Our target is a Suppressor of fused-like domain-containing protein from Kineococcus.

Here is its sequence, possibly a single domain: MSSEAPPPTDAEVRMARFVGEQLVPDGRPEIEEHLNRDGTRSLDVLTARDAPAAGFTSVSTLTLHRAPNRVDGSDVRVELVTVLGGVEPRLATGLLVASAFAAVGEAWPLRPGTVFPGVVADLLGGRTEHLLLTAPGTFPRLARYRLEADEFQGGTEVRWLQAVPLHEGERRFLLDRGLDALETRLAEAEVEFHDVGRDPLPL

And here is the starting nanobody, numbered sequentially along the chain: QVQLVESGGGLVQAGGSLRLSCAASGITVSKSSMAWYRQDPGKQRALVARIFSSGITNYDDSVKGRFTISRDNAKNTVHLQMNSLKPEDTAVYYCNAFKVIRLSEYWGQGTQVTVSS

Computed backbone of the complex, before any changes:
């Protein structure tokens, strides 16, 4: 939310610390508030420069879980994470921020297999065009996190989804053959998901 | 099993050039993040240059314009062309391969570069 967003709870502060430890265990991440276009929504985002290694940027949302996320009748609270190589850190952050605000604004269900059409092409100009949400393979300890109860709210489970660049032909394959089939092909080809300029799979 | 084997180090006079090579096996250089690091005595290894699978490159400021990282996909090798060498370029240089999805990192044995004044 904008400057009117509630301050983080103690549980949210502990979660942010845990996220920092996963993304940049030996470094100091940056945490910034981002506003949507008209200033009505706010999102806290953690950016880790030169993580997991020099030349990469890792980014996680921290307050996306505050928004409901209805998946097949259940409310599944999520955060997004991405790792990009050779991309300016502010652009990597901006990609994830833009994707998160689009999803909340349109009430898109966020789950493995969700695609954000055109966001990579629009923001980065890379050869890949879209973002795909997957299980957080790079950061497996982000698969589940128990956000602890406080005096006013019961605890909740938060799950991270990893956003990876995707080519249009791969998006079409996903729609035709499903996520498991696409992930098998990507794994067989040893695709490096951090690379917005990677060649498309020969599908 | 991933192996990285460096070659091309040695002694060179200031102003000279060297070309380092890294022959990779068990990993495909065109589908990996490949890099050269250097290590000064008593310090951690530091990035010199990186080439991503896309071909995008990233350089430490101290070597920009003098060093060029490249790859030969047919031979599965990565190179570091080092021009206009200075005595402060003296270090052990390591080939590095990095895979983001599982945070897998592989190192070569290192090759000594010595630049005499």
């Amino acid at each position: 939310m904008s400057s009117e967003a509630p301050p983080p709870t103690d549980a949210e502060v502990r979660m942010a610390r845990f996220v920092g430890e996963q993304l940049v265990p030996d470094g100091r991440p940056e945490i910034e508030e981002h506003l949507n276009r008209d200033g009505t929504r706010s999102l806290d985002v953690l950016t880790a420069r030169d993580a997991p290694a020099a030349g990469f940027t890792s980014v996680s949302t921290l307050t996306l879980h505050r928004a409901p996320n209805r998946v097949d009748g259940s409310d599944v609270r999520v955060e997004l994470v991405t790792v990009l190589g050779g991309v300016e850190p502010r652009l990597a952050t901006g990609l994830l921020v833009a994707s998160a605000f689009a999803a909340v604004g349109e009430a898109w269900p966020l789950r493995p297999g969700t695609v954000f059409p055109g966001v990579v092409a629009d923001l980065l100009g890379g050869r890949t065009e879209h973002l795909l949400l997957t299980a957080p393979g790079t950061f497996p300890r982000l698969a589940r996190y128990r956000l602890e109860a406080d005096e006013f709210q019961g605890g909740t489970e938060v799950r991270w989804l990893q956003a990876v660049p995707l080519h249009e032909g791969e998006r079409r394959f996903l729609l035709d053959r499903g996520l498991d089939a696409l992930e098998t092909r990507l794994a067989e080809a040893e695709v490096e998901f951090h690379d917005v300029g990677r060649d498309p799979l020969p599908l | 099993q991933v192996q990285l084997v460096e070659s091309g180090g040695g002694l060179v006079q200031a102003g000279g050039s060297l070309r380092l090579s890294c022959a990779a096996s068990g990993i495909t250089v065109s589908k990996s993040s490949m890099a050269w690091y250097r290590q000064d005595p008593g310090k951690q290894r530091a990035l010199v240059a990186r080439i991503f699978s896309s071909g995008i490159t990233n350089y430490d400021d101290s070597v920009k314009g003098r060093f060029t990282i490249s790859r030969d996909n047919a031979k599965n090798t990565v190179h570091l062309q080092m021009n206009s060498l200075k005595p402060e370029d003296t270090a052990v240089y390591y080939c590095n391969a990095f895979k983001v999805i599982r945070l897998s990192e592989y190192w070569g044995q290192g090759t000594q570069v010595t630049v005499s004044s």

The structures and effects we discuss are computed predictions, plausible but untested by experiment.

## Candidate 1: Arg50→Met

We begin in the nanobody's CDR2, where Arg50 hydrogen-bonds to the backbone of target Ala54 and rests against target Phe56. The Arg50→Met change is predicted to hurt binding. Methionine only packs against Ala54, and although binder Ser33 now meets Phe56, the lost hydrogen bond probably matters more. We keep the start as the working design.

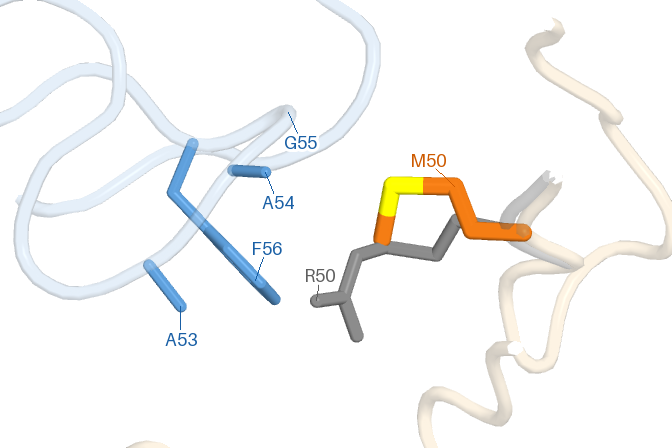
Arg50→Met beside target Ala54 and Phe56, with the old side chain gray, the new one orange and target residues blue. Throughout, dashed lines are the polar contacts of just the one model drawn; some don't hold up in repeat predictions, and the text doesn't count them.

## Candidate 2: Phe52→Gln + Ser53→Lys

Also in CDR2, Phe52 lies against target Gly55, Phe56, Gly85, Gly86 and His194, while Ser53 hydrogen-bonds to target Asp195. The computed verdict is severely detrimental. No reliable binding arrangement emerges. Losing either the ring or the small hydroxyl side chain could be responsible.

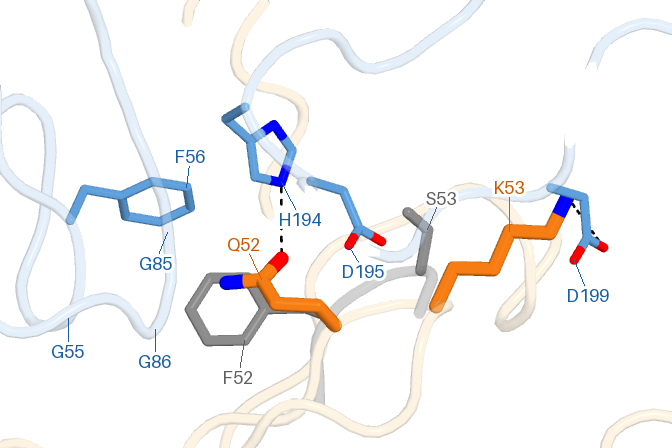
Phe52→Gln + Ser53→Lys near target Phe56, His194 and Asp195.

## Candidate 3: Ile56→Val + Val100→Thr

Ile56 in CDR2 grazes target Gly86. Val100 in CDR3 nestles against target Phe56, Val83 and His194, its backbone bonding to Thr138 and Glu192. Per the model, this pair probably impairs recognition.

Val56 makes no lasting contact. Thr100 adds hydrogen bonds to Glu192 and His194 but loses Val83 and Thr138, and binder Ser53 loses its backbone bond to target Asp195. A hydroxyl may suit this greasy spot poorly, though either mutation could contribute.

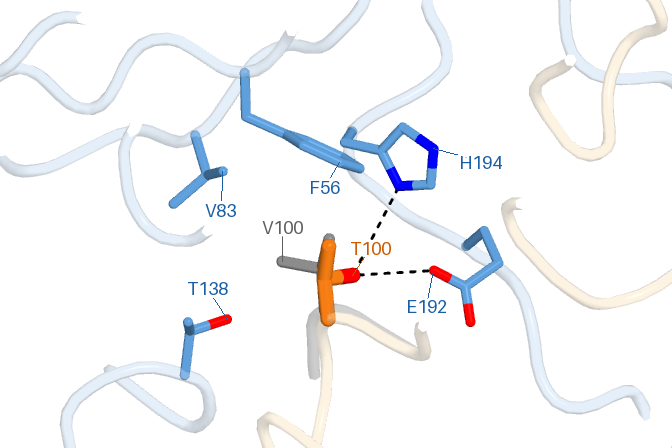
Val100→Thr among target Phe56, Val83, Glu192 and His194.

## Candidate 4: Arg50→Tyr + Ile101→Val

Arg50 bonds to target Ala54, and Ile101 in CDR3 leans on target Phe193. Under these mutations, the interface is expected to weaken. Val101 keeps its contact, and Tyr50 packs against target Ala54 and Gly55, with a little extra packing elsewhere. The missing Ala54 hydrogen bond is again a suspect.

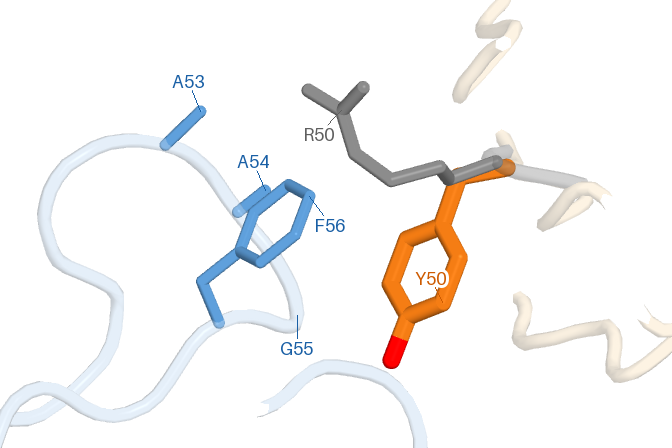
Arg50→Tyr beside target Ala54, Gly55 and Phe56.

## Candidate 5: Phe52→Arg + Phe98→Val

Phe52 covers the target's glycine-rich patch, and Phe98 in CDR3 touches target Pro52, Ala53 and Phe56. The double change is predicted to hurt binding badly. The model cannot place the nanobody convincingly. Two rings around target Phe56 disappear together, so we cannot separate their effects.

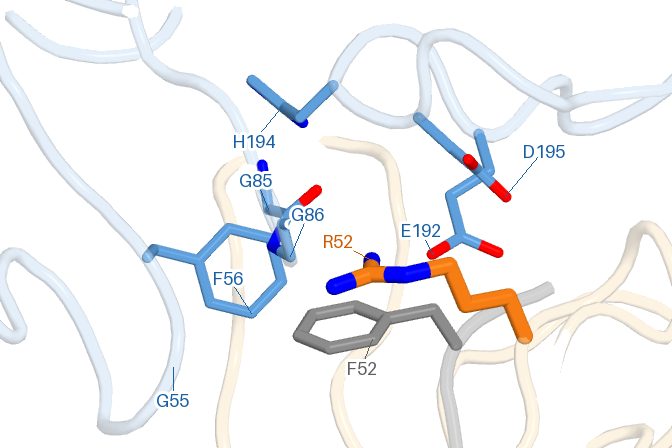
Phe52→Arg near target Gly55, Phe56, Gly85 and Gly86.

## Candidate 6: Phe98→Trp

Now Phe98 changes alone, at its site against target Pro52, Ala53 and Phe56. The predicted verdict is strongly detrimental. There is no trustworthy complex to inspect, but tryptophan's double ring is plausibly too large here.

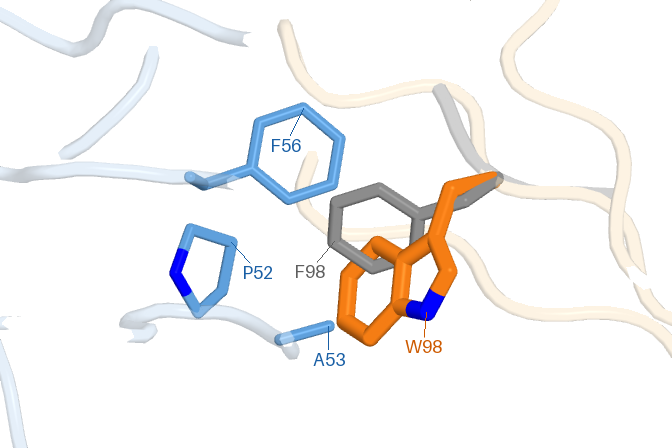
Phe98→Trp beside target Pro52, Ala53 and Phe56.

## Candidate 7: Ser33→Thr

Ser33 in CDR1 just brushes target Phe56 and His194. Per the model, threonine probably impairs recognition severely. No dependable placement is found. Such light contacts hardly explain this, though the extra methyl group may crowd its neighbors.

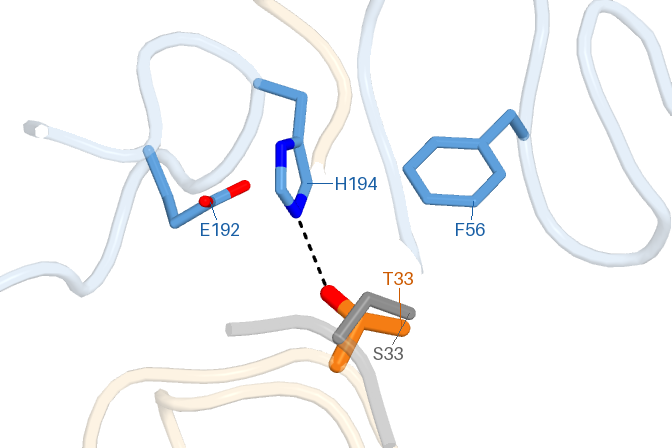
Ser33→Thr near target Phe56 and His194.

## Candidate 8: Ile101→Gly

We return to Ile101, which rests on target Phe193. Under this mutation, the modelled interface becomes weaker. Glycine loses Phe193 and only skims target Gly137 and Thr138. Having no side chain probably leaves a gap and loosens the loop.

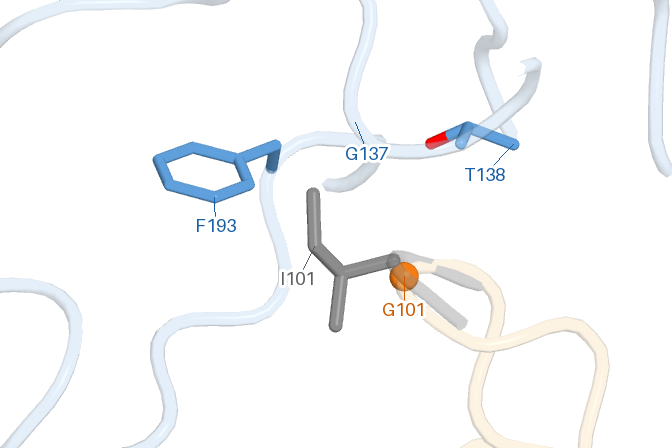
Ile101→Gly near target Gly137, Thr138 and Phe193.

## Candidate 9: Ser33→Gly

Here again is Ser33, at the edge of target Phe56 and His194. The change to glycine is predicted to hurt binding. Glycine keeps no steady hold on the target. Taken with threonine, this suggests a space that serine fits closely.

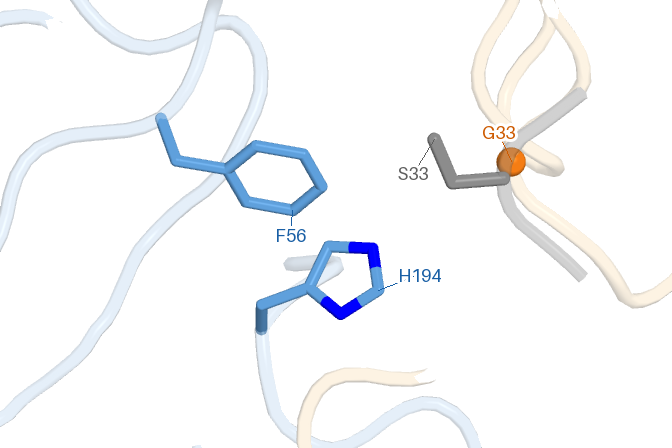
Ser33→Gly near target Phe56 and His194.

## Candidate 10: Phe52→Tyr

Phe52 spans target Gly55, Phe56, Gly85, Gly86 and His194. For tyrosine, the computed verdict is beneficial. The ring gives up His194 but still packs against Phe56, Gly85 and Gly86, and the residue now hydrogen-bonds to the backbones of Gly55 and Gly86. Glycines leave their backbone accessible, which likely suits a flat ring tipped with a hydroxyl. This becomes the working design.

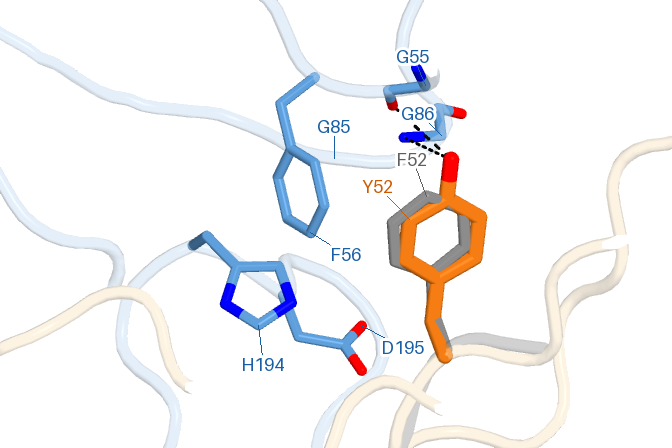
Phe52→Tyr against target Gly55, Phe56, Gly85 and Gly86.

## Candidate 11: Ser53→Arg

In the working design, Ser53 touches target Glu192 and bonds to Asp195 through both backbone and side chain. Per the model, arginine probably damages recognition greatly. The complex no longer settles into a credible arrangement. A positive charge sounds attractive near two acids, but a long side chain may disrupt the close fit to Asp195, as lysine may have earlier.

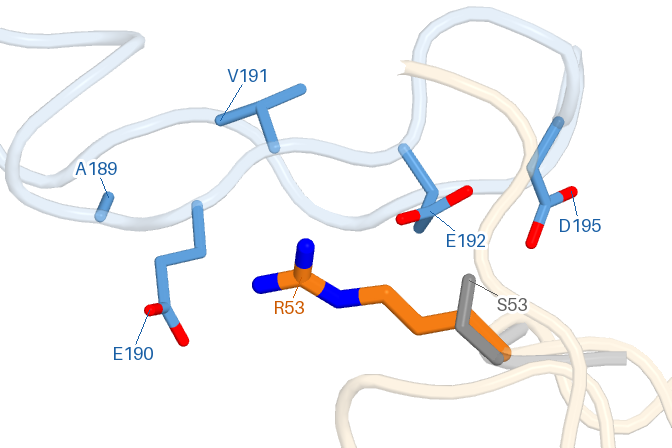
Ser53→Arg near target Glu192 and Asp195.

## Candidate 12: Val100→Ile

Val100 sits against target Phe56, Val83 and His194, with backbone bonds to Thr138 and Glu192. With isoleucine, we expect a weaker interface. It keeps the packing and reaches target Pro52, yet loses the Thr138 bond, as threonine did. The added bulk may shift the loop's backbone.

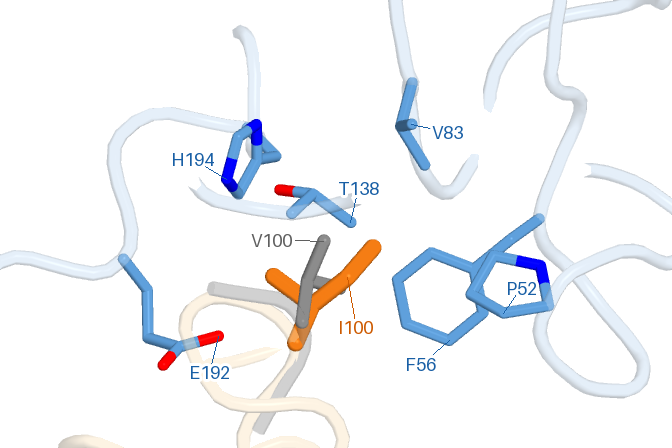
Val100→Ile among target Pro52, Phe56, Val83 and Thr138.

## Candidate 13: Arg50→Tyr

This time Arg50, still contacting target Ala54 and Phe56, is replaced alone, with binder Tyr52 nearby. The change is predicted to hurt binding badly. No convincing complex forms. Losing the Ala54 bond probably contributes, but the contacts do not explain why tyrosine fares so much worse here.

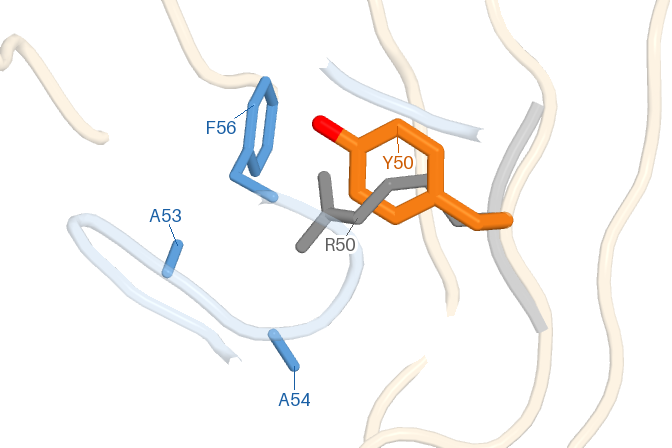
Arg50→Tyr near target Ala53, Ala54 and Phe56.

## Candidate 14: Ile56→Lys + Ile101→Thr

Binder Ile56 currently has no stable contact, while Ile101 lies against target Gly137 and Phe193. The modelled verdict is beneficial. Lys56 packs against target Gly86 and hydrogen-bonds to its backbone. Thr101 bonds to target Glu192 and, through its own backbone, to Thr138, although binder Lys99 loses its salt bridge to Glu192.

The new hydrogen bonds probably outweigh that loss, but we cannot divide the credit. Both mutations join the working design.

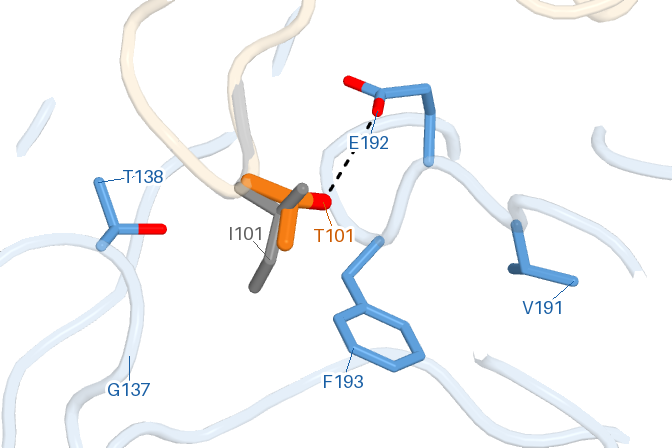
Ile101→Thr near target Thr138, Glu192 and Phe193.

## Candidate 15: Phe98→Leu

Phe98 still contacts target Pro52, Ala53 and Phe56. Per the model, leucine probably enhances recognition. It touches only Phe56, but binder Thr101 gains hydrogen bonds with the backbones of target Thr138 and Val191, plus one from its own backbone to Glu192. A somewhat smaller hydrophobic residue may let CDR3 seat more closely, which fits the trouble with tryptophan. We carry leucine forward.

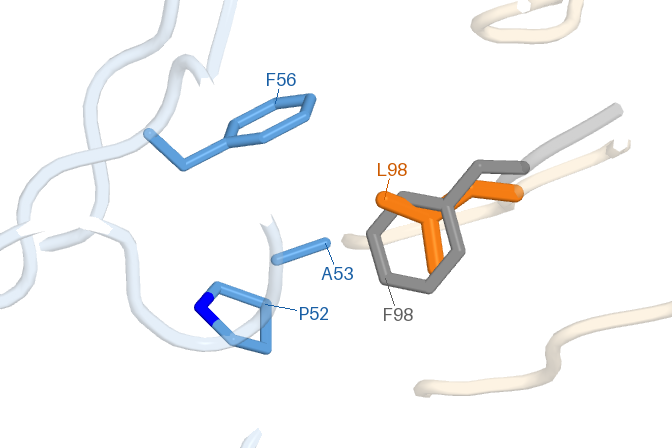
Phe98→Leu beside target Pro52, Ala53 and Phe56.

## Candidate 16: Asn58→Leu + Ser104→Gly

Asn58 in CDR2 lightly touches target Gly55, and Ser104 in CDR3 has no persistent contact. Under this pair, the interface is predicted to strengthen. Leu58 still only grazes Gly55 and Gly104 stays clear of the target, so the contacts offer no explanation. We keep both.

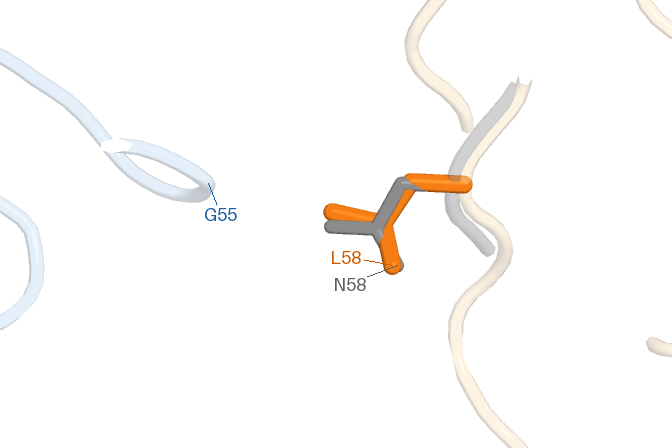
Asn58→Leu near target Gly55.

## What this target wants

The best design combines Phe52→Tyr + Ile56→Lys + Asn58→Leu + Phe98→Leu + Ile101→Thr + Ser104→Gly. Its interface is modelled with confidence, and it is predicted to be far better than the start.

Here is its sequence: QVQLVESGGGLVQAGGSLRLSCAASGITVSKSSMAWYRQDPGKQRALVARIYSSGKTLYDDSVKGRFTISRDNAKNTVHLQMNSLKPEDTAVYYCNALKVTRLGEYWGQGTQVTVSS

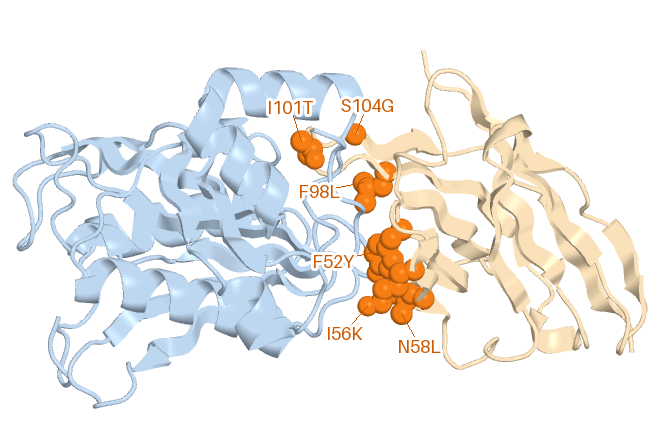
The whole final complex, with the target pale blue, the binder pale orange and the mutated side chains as orange spheres.

The predictions favor a snug ring of side chains around target Phe56, drawn from binder Ser33, Arg50, Tyr52, Leu98 and Val100. Position 33 prefers serine, 98 a medium-sized hydrophobic residue, and 100 the compact, nonpolar valine.

They also favor hydrogen bonds to the target's exposed backbone. Binder Arg50 reaches Ala54, Tyr52 reaches Gly55 and Gly86, Lys56 reaches Gly86, and Thr101 reaches Thr138, Val191 and Phe193, though Lys56 and Thr101 were only introduced together. Along the target's acidic stretch, the binder's small Ser53 and Ser54 hold Asp195, and its Lys99 ends up paired with Glu190.

Finally, the predictions argue against extra bulk at binder positions 33, 98 and 100, long basic side chains at 53, glycine at 33 or 101, and giving up either the arginine at 50 or the aromatic ring at 52.